Designing a small binder for a Streptomyces FUSC family protein

A tyrosine stands on a helix of the target, with small alanines and leucines nearby and several arginines around them. This is the site addressed here, on a FUSC family protein from an unclassified Streptomyces. The sequence used may be just one domain of that protein.

Target sequence: MSARGLALGLGTSTIPELRAVMAQLAHASAWLLLGLPEHGGGRAMVALVAYVRDLLGPERRPAGATPAWERFAHIRLLATGLRRLAERCEEREAGRHP

The starting binder, an 80-residue minibinder: SVEEKFKKMKEAIKNSKSLSEAKLQVIDFYLEVDDKEDDPEVKKYIKKVDKIVRKITARFELNRKLGLKDSDADFEEVAQ

Predicted starting complex, target first:
Amino acid sequence: MSARGLALGLGTSTIPELRAVMAQLAHASAWLLLGLPEHGGGRAMVALVAYVRDLLGPERRPAGATPAWERFAHIRLLATGLRRLAERCEEREAGRHP
Amino acid sequence: SVEEKFKKMKEAIKNSKSLSEAKLQVIDFYLEVDDKEDDPEVKKYIKKVDKIVRKITARFELNRKLGLKDSDADFEEVAQ
Repeated sequence: MSARGLALGLGTSTIPELRAVMAQLAHASAWLLLGLPEHGGGRAMVALVAYVRDLLGPERRPAGATPAWERFAHIRLLATGLRRLAERCEEREAGRHP
Repeated sequence: SVEEKFKKMKEAIKNSKSLSEAKLQVIDFYLEVDDKEDDPEVKKYIKKVDKIVRKITARFELNRKLGLKDSDADFEEVAQ
């Protein structure tokens, strides 16, 4: 999921393609966020979860009139945040199983 | 060192094109020091970074209310 979002190029992506990638990232984000513990996690995890949730929020999500370059920038920030979150979750899971 | 990580973060914020990008640099700092949060020196720098986060948040809220874009900020000032 995240690798596909990182492979996008501005000059080769149409609005429908950018919408599809955004939907895929939103879906992956929702799954990852649902799997998080209700408590715990340090400052980094709290900030990262808030960052991903903010980018997915109605005030930040690209709208119908949003130009391609702005959609692309949004997608890259969300994909980067999601990658950081997934890596952090994997690190926590590895540390929990002695 | 934590000082080097803090300087790297500040430089990245200064070069940011949006408040969302600047916030990501702060998150990377928190991630880099996450395993050392109990160290008194690290706690000192975390306090400094928390102040920068408050500036980013305040500017983001102001921009939202005024209908300004996420790119509308003085990133050198934010990084101070």

Every structure and effect described here is computed by modelling the complex, and none is measured.

At the start, the binder's second helix lays K23, L24, I27, Y30 and L31 against the target, around target A44, A47, L48 and Y51. Salt bridges surround this patch, including binder D28 to target R84 and binder D50 to target R43. Each candidate is made from the best design so far, called the parent, and compared with it. Changes always refer to binder residues.

What does D34I do to a loop aspartate that rests on target A44 and forms a salt bridge with target R88? Predicted affinity falls sharply, and the parent stays. The model cannot place this binder with confidence, so there are no new contacts to read. Isoleucine cannot pair with arginine, and the loss of that charge pair is a plausible cause.

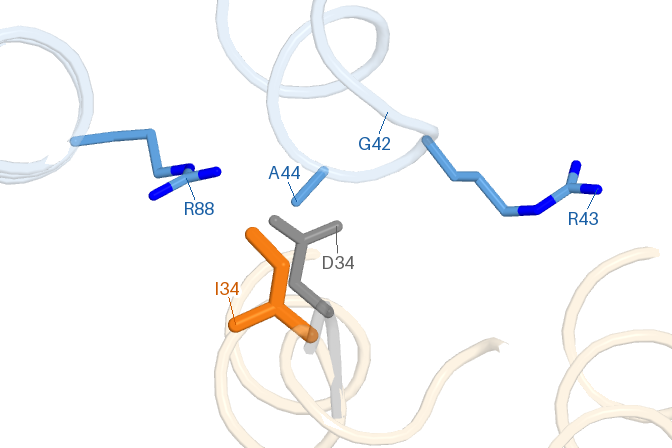
D34I is shown near target R43, A44 and R88, with the old side chain gray, the new one orange and target residues blue, as in all the close-ups. Throughout, dashed lines are the polar contacts of just the one model drawn; the text goes by what most predictions agree on, which may be fewer bonds.

How does Y30F+L31V fare, given that Y30 lies against target R43, A44 and A47, and L31 against target A44 and R84? Predicted binding is reduced, so neither change is kept. F30 holds on to R43 and A44 but loses A47, while V31 only grazes target A44 and L48. Both side chains are smaller and probably fill the interface less well, though this pair alone cannot apportion the loss.

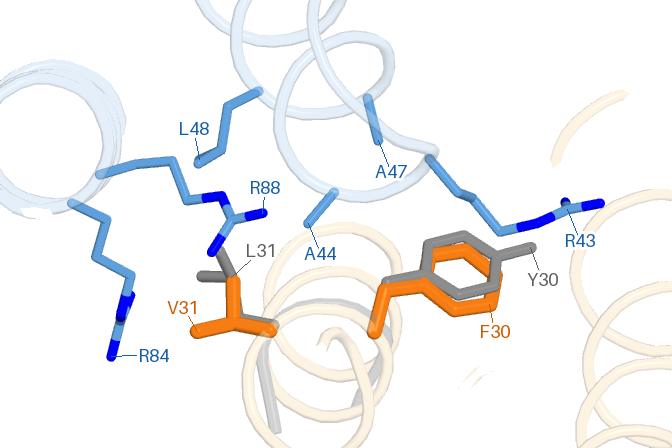
Y30F+L31V is shown with target R43, A44, A47, L48, R84 and R88.

What happens when K69Y replaces a loop lysine that pairs with target E70? Predicted binding is unchanged, and the parent is retained. Y69 finds no lasting partner, and the hydrogen bond from binder S20 to target R60 also disappears. The salt bridge appears dispensable, as is common for exposed pairs that compete with water.

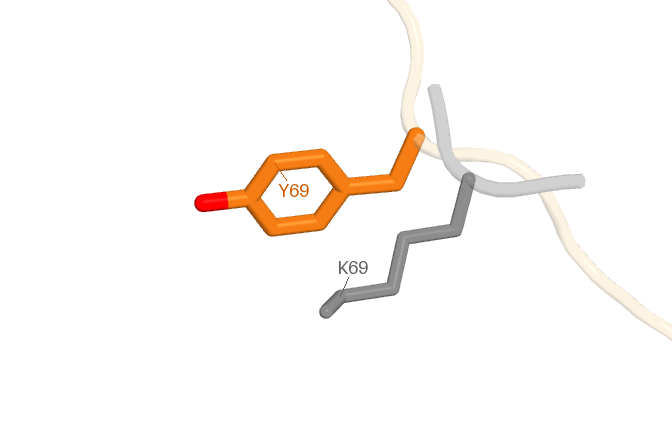
K69Y is shown with the old binder laid onto the new pose and no target residue near enough to draw.

What about L31V by itself, shortening the leucine that touches target A44 and R84? The modelled interaction gets weaker, and L31 stays. The valine lies against target R88 instead of the leucine's two partners. Its shorter reach and poorer fit to a helix are likely reasons. This change could account for the loss with Y30F+L31V, so the effect of Y30F remains open.

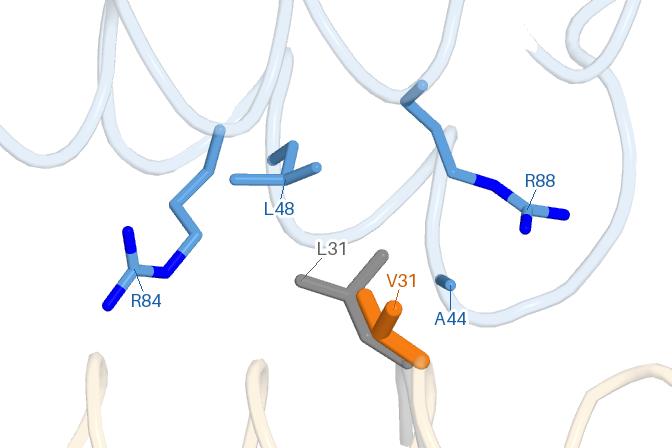
L31V is shown with target A44, L48, R84 and R88.

Where does D34K+F60L lead, altering both the aspartate at target A44 and R88 and a third-helix phenylalanine that leans on target R60? Predicted affinity increases, and this candidate becomes the parent. K34 lies along target R88 and forms a salt bridge with target E91. L60 hardly reaches target R60, while binder R64 gains a salt bridge with target D54. Lysine's long chain may let it pass the arginine to reach an acid, but neither change is tried alone, so the credit belongs to the pair.

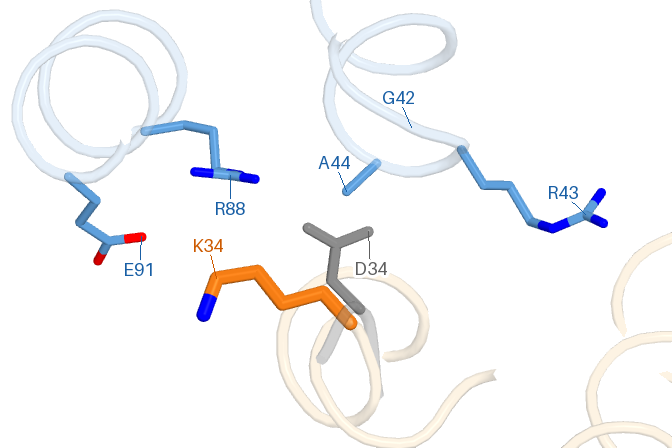
The D34K change is shown with target R43, A44, R88 and E91.

What follows from I27V+K34V, when I27 sits against target A47, L48 and Y51, and K34 engages target R88 and E91? Predicted binding is much weaker, and the candidate is dropped. V27 keeps all three partners, whereas V34 touches only target A44. The lost charge pair is a reasonable suspect, in line with D34I, although looser packing by the smaller V27 may contribute.

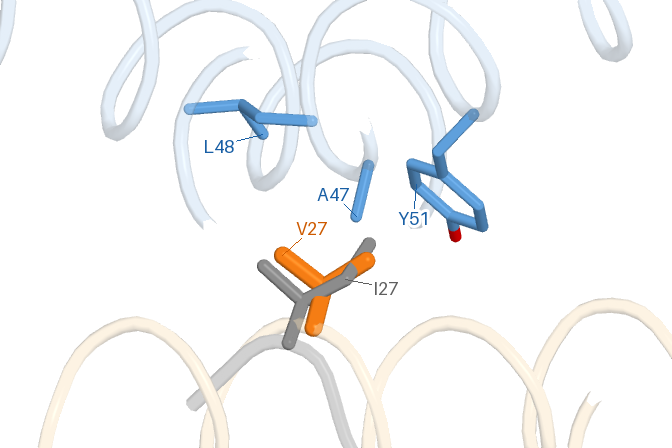
The I27V change is shown with target A47, L48 and Y51.

How does the complex respond to L31F+E37L, where the parent's L31 contacts target A44, L48 and R84, and loop residue E37 brushes target R43? There is a large drop in predicted affinity, so the parent stands. F31 keeps A44 and L48 but trades R84 for R88, and L37 makes no persistent contact. Binder S20 also loses a backbone hydrogen bond with target Y51. The ring may be too bulky, or removing an acid near R43 may be costly, and the two effects cannot be separated.

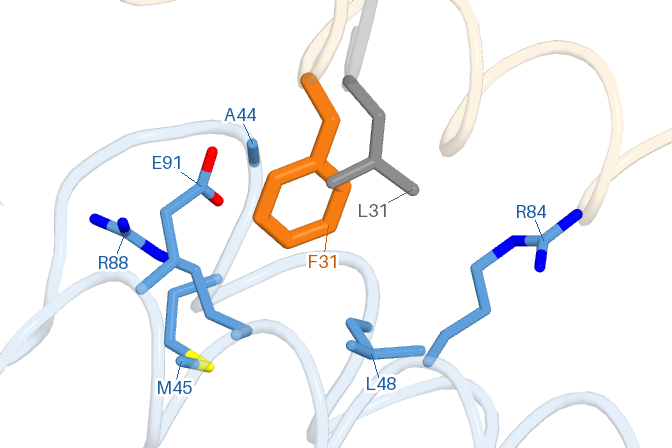
The L31F change is shown with target A44, M45, L48, R84, R88 and E91.

What is the effect of K5A, at a first-helix lysine with no regular contact with the target? Predicted binding stays about level, and the change is not adopted. The alanine is also out of contact, so the interface has little reason to respond.

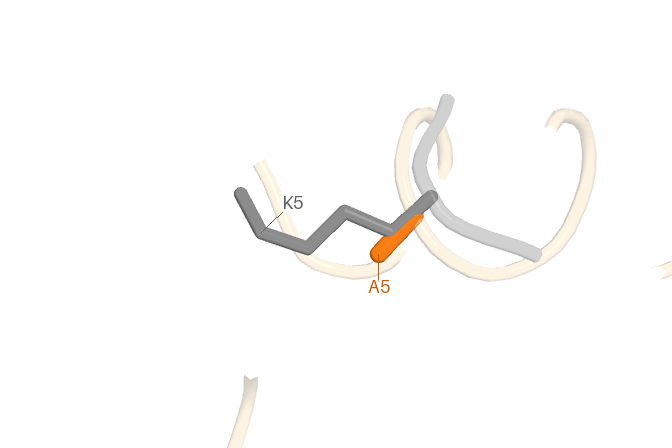
K5A is shown, with no target residue close enough to include.

And K8E, which reverses the charge of another first-helix lysine away from the interface? Predicted affinity holds steady, and the parent is kept. E8 finds no partner either, and is probably too remote for its charge to count.

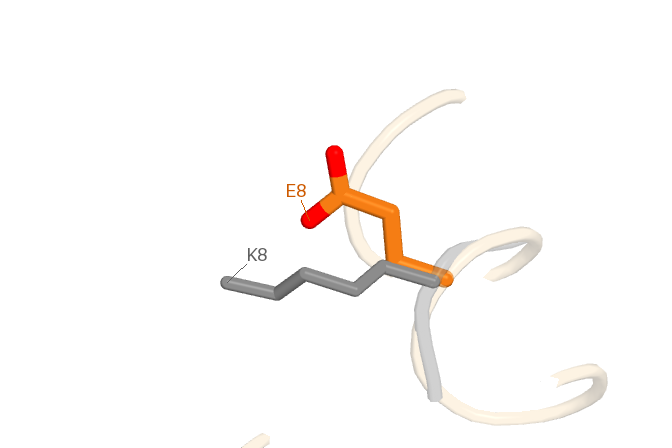
K8E is shown without target residues, since none lies nearby.

What comes of S18R+E37Y, at two loop residues that lightly touch target L77 and R43, respectively? The modelled interaction gets far weaker, and both changes are discarded. No reliable pose emerges, so contacts cannot explain the result. Either large side chain might crowd the edge of the site. This is also the second costly pair to remove E37, which is suggestive but does not isolate it.

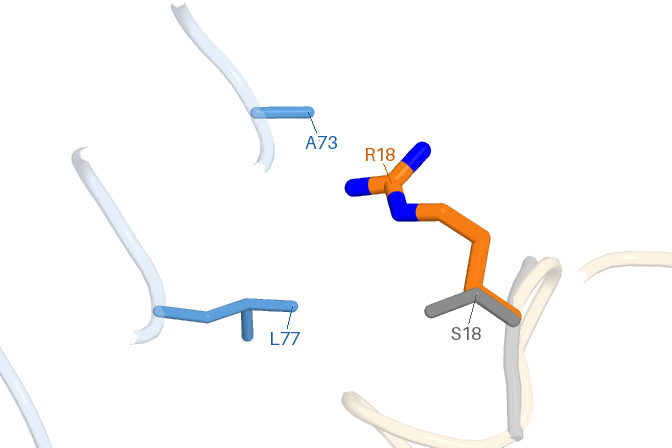
The S18R change is shown near target A73 and L77, with the variant laid onto the earlier design's pose.

How about R59Q, at a third-helix arginine that has no stable partner on the target? Predicted binding is essentially the same, and R59 remains. The glutamine makes no lasting contact either, suggesting that this position contributes little.

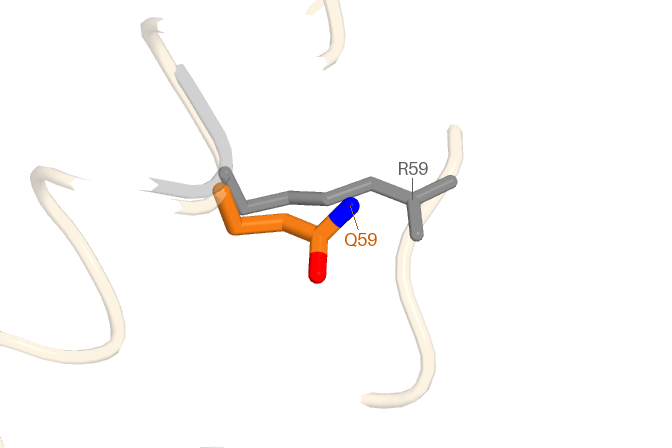
R59Q is shown, with no target residue within drawing distance.

What does D28Y+K34Q bring, when D28 packs and pairs with target R84, and K34 lies on target R88 and pairs with target E91? Predicted affinity decreases steeply, and the parent carries on. Y28 only skims target T80 and R84, and Q34 skims target A44 and R88, although binder L31 gains contact with R88. Two salt bridges give way to glancing contacts, which likely explains the loss without showing which bridge matters more.

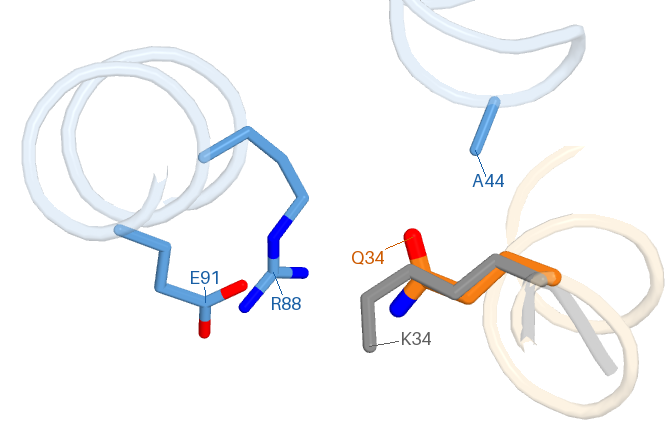
The K34Q change is shown with target A44, R88 and E91.

What happens with T57D, at a third-helix threonine that makes no sustained contact with the target? Predicted binding is improved, and this becomes the new parent. D57 has no direct partner either. Elsewhere, binder D50 now packs against target R43, and the backbone hydrogen bond between binder S20 and target Y51 is lost. These contacts do not clearly explain the gain. An added negative charge may suit the arginine-rich site, or the helix may settle differently.

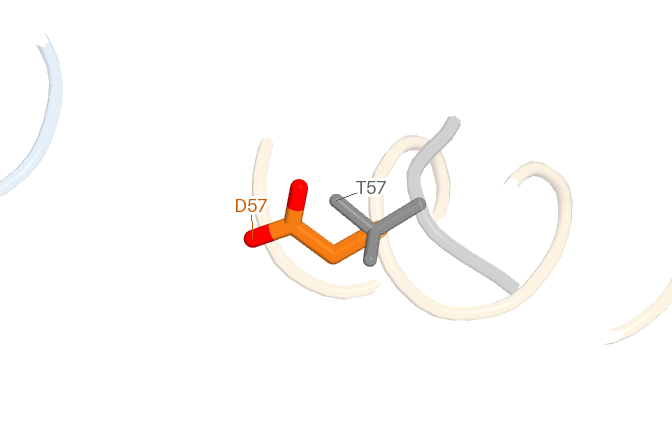
T57D is shown, with no target residue close enough to appear.

What does E41K do, reversing the charge of a third-helix glutamate that is not engaged with the target? Predicted affinity neither rises nor falls appreciably, so E41 stays. K41 is likewise unengaged. Evidently the binder's overall charge is not a dependable guide by itself.

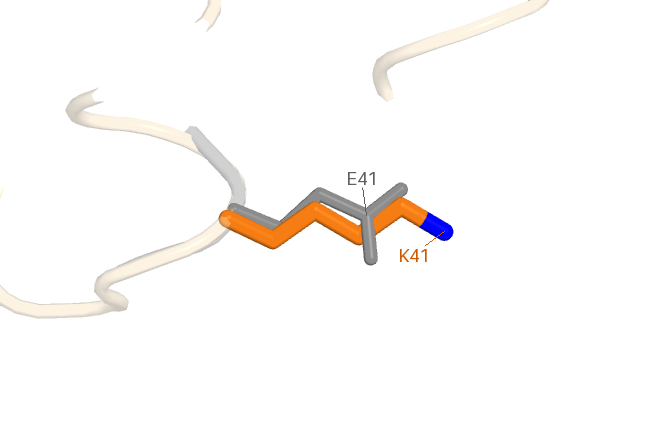
E41K is shown, with no target residue in range.

How does L24Y+K69R turn out, with L24 resting on target Y51 and T80, and K69 now just brushing target E70? Predicted binding is greatly reduced, and the parent is retained. Y24 touches target Y51, L77, T80, G81 and R84, and hydrogen bonds to the backbone of L77 and G81, while R69 has no lasting contact. Binder S20 regains its backbone bond with Y51, but binder D50 loses its packing on target R43, and binder K34 comes close to the like charge of target R88. Since position 69 tolerated tyrosine earlier, the bulky Y24 is the likelier cause, perhaps by shifting the binder. More contacts need not mean a better fit.

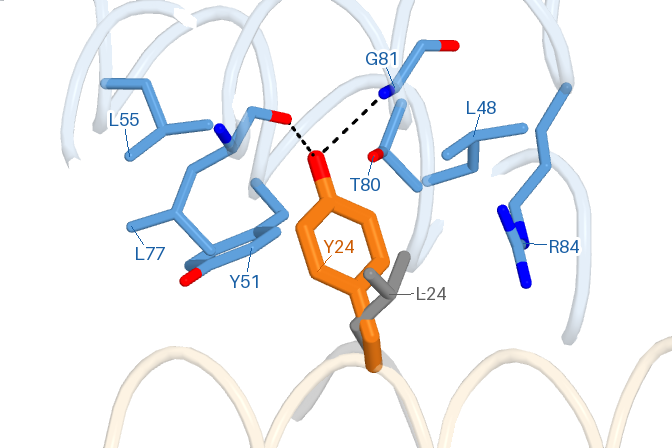
The L24Y change is shown with target L48, Y51, L55, L77, T80, G81 and R84.

What does K8E do in the parent that carries T57D, where K8 still lies clear of the target? Predicted binding is again unchanged, and the change is left out. E8 remains out of contact, as it was before.

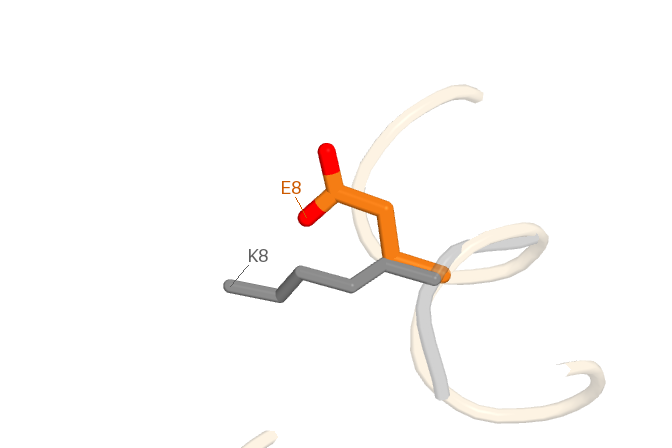
K8E is shown in this parent, with no target residue near enough to draw.

The best design overall carries D34K+T57D+F60L. Its predicted binding is much stronger than that of the start, and its interface is modelled with confidence.

Final sequence: SVEEKFKKMKEAIKNSKSLSEAKLQVIDFYLEVKDKEDDPEVKKYIKKVDKIVRKIDARLELNRKLGLKDSDADFEEVAQ

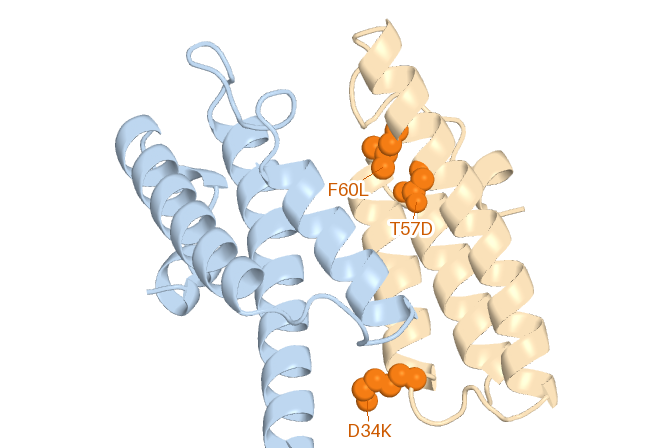
The whole final complex is shown with the target pale blue, the binder pale orange and the side chains that differ from the start as orange spheres.

The predictions favor a snug second helix, with binder L24, I27 and L31 providing medium-sized hydrophobic side chains around target A44, A47, L48, Y51 and T80. Binder K23 lies on Y51, and the ring of Y30 covers R43, A44 and A47. Valine at 31 weakens predicted binding, and aromatic rings at 24 or 31 appear only in pairs that fare much worse.

Around that core, the predictions favor matched charges: acids at binder 28, 50 and 70 facing target R84, R43 and R60, and binder R64 facing target D54 and E59. Of these, only D28 is varied, and only in a pair. Position 34 seems to need a charged side chain with a partner, and the favored combination is lysine reaching target E91, together with leucine at 60 and aspartate at 57. The predictions argue against uncharged residues at 34 and, less certainly, against replacing E37 or enlarging S18. Binder positions 5, 8, 41, 59 and 69 make little predicted difference in the changes tried.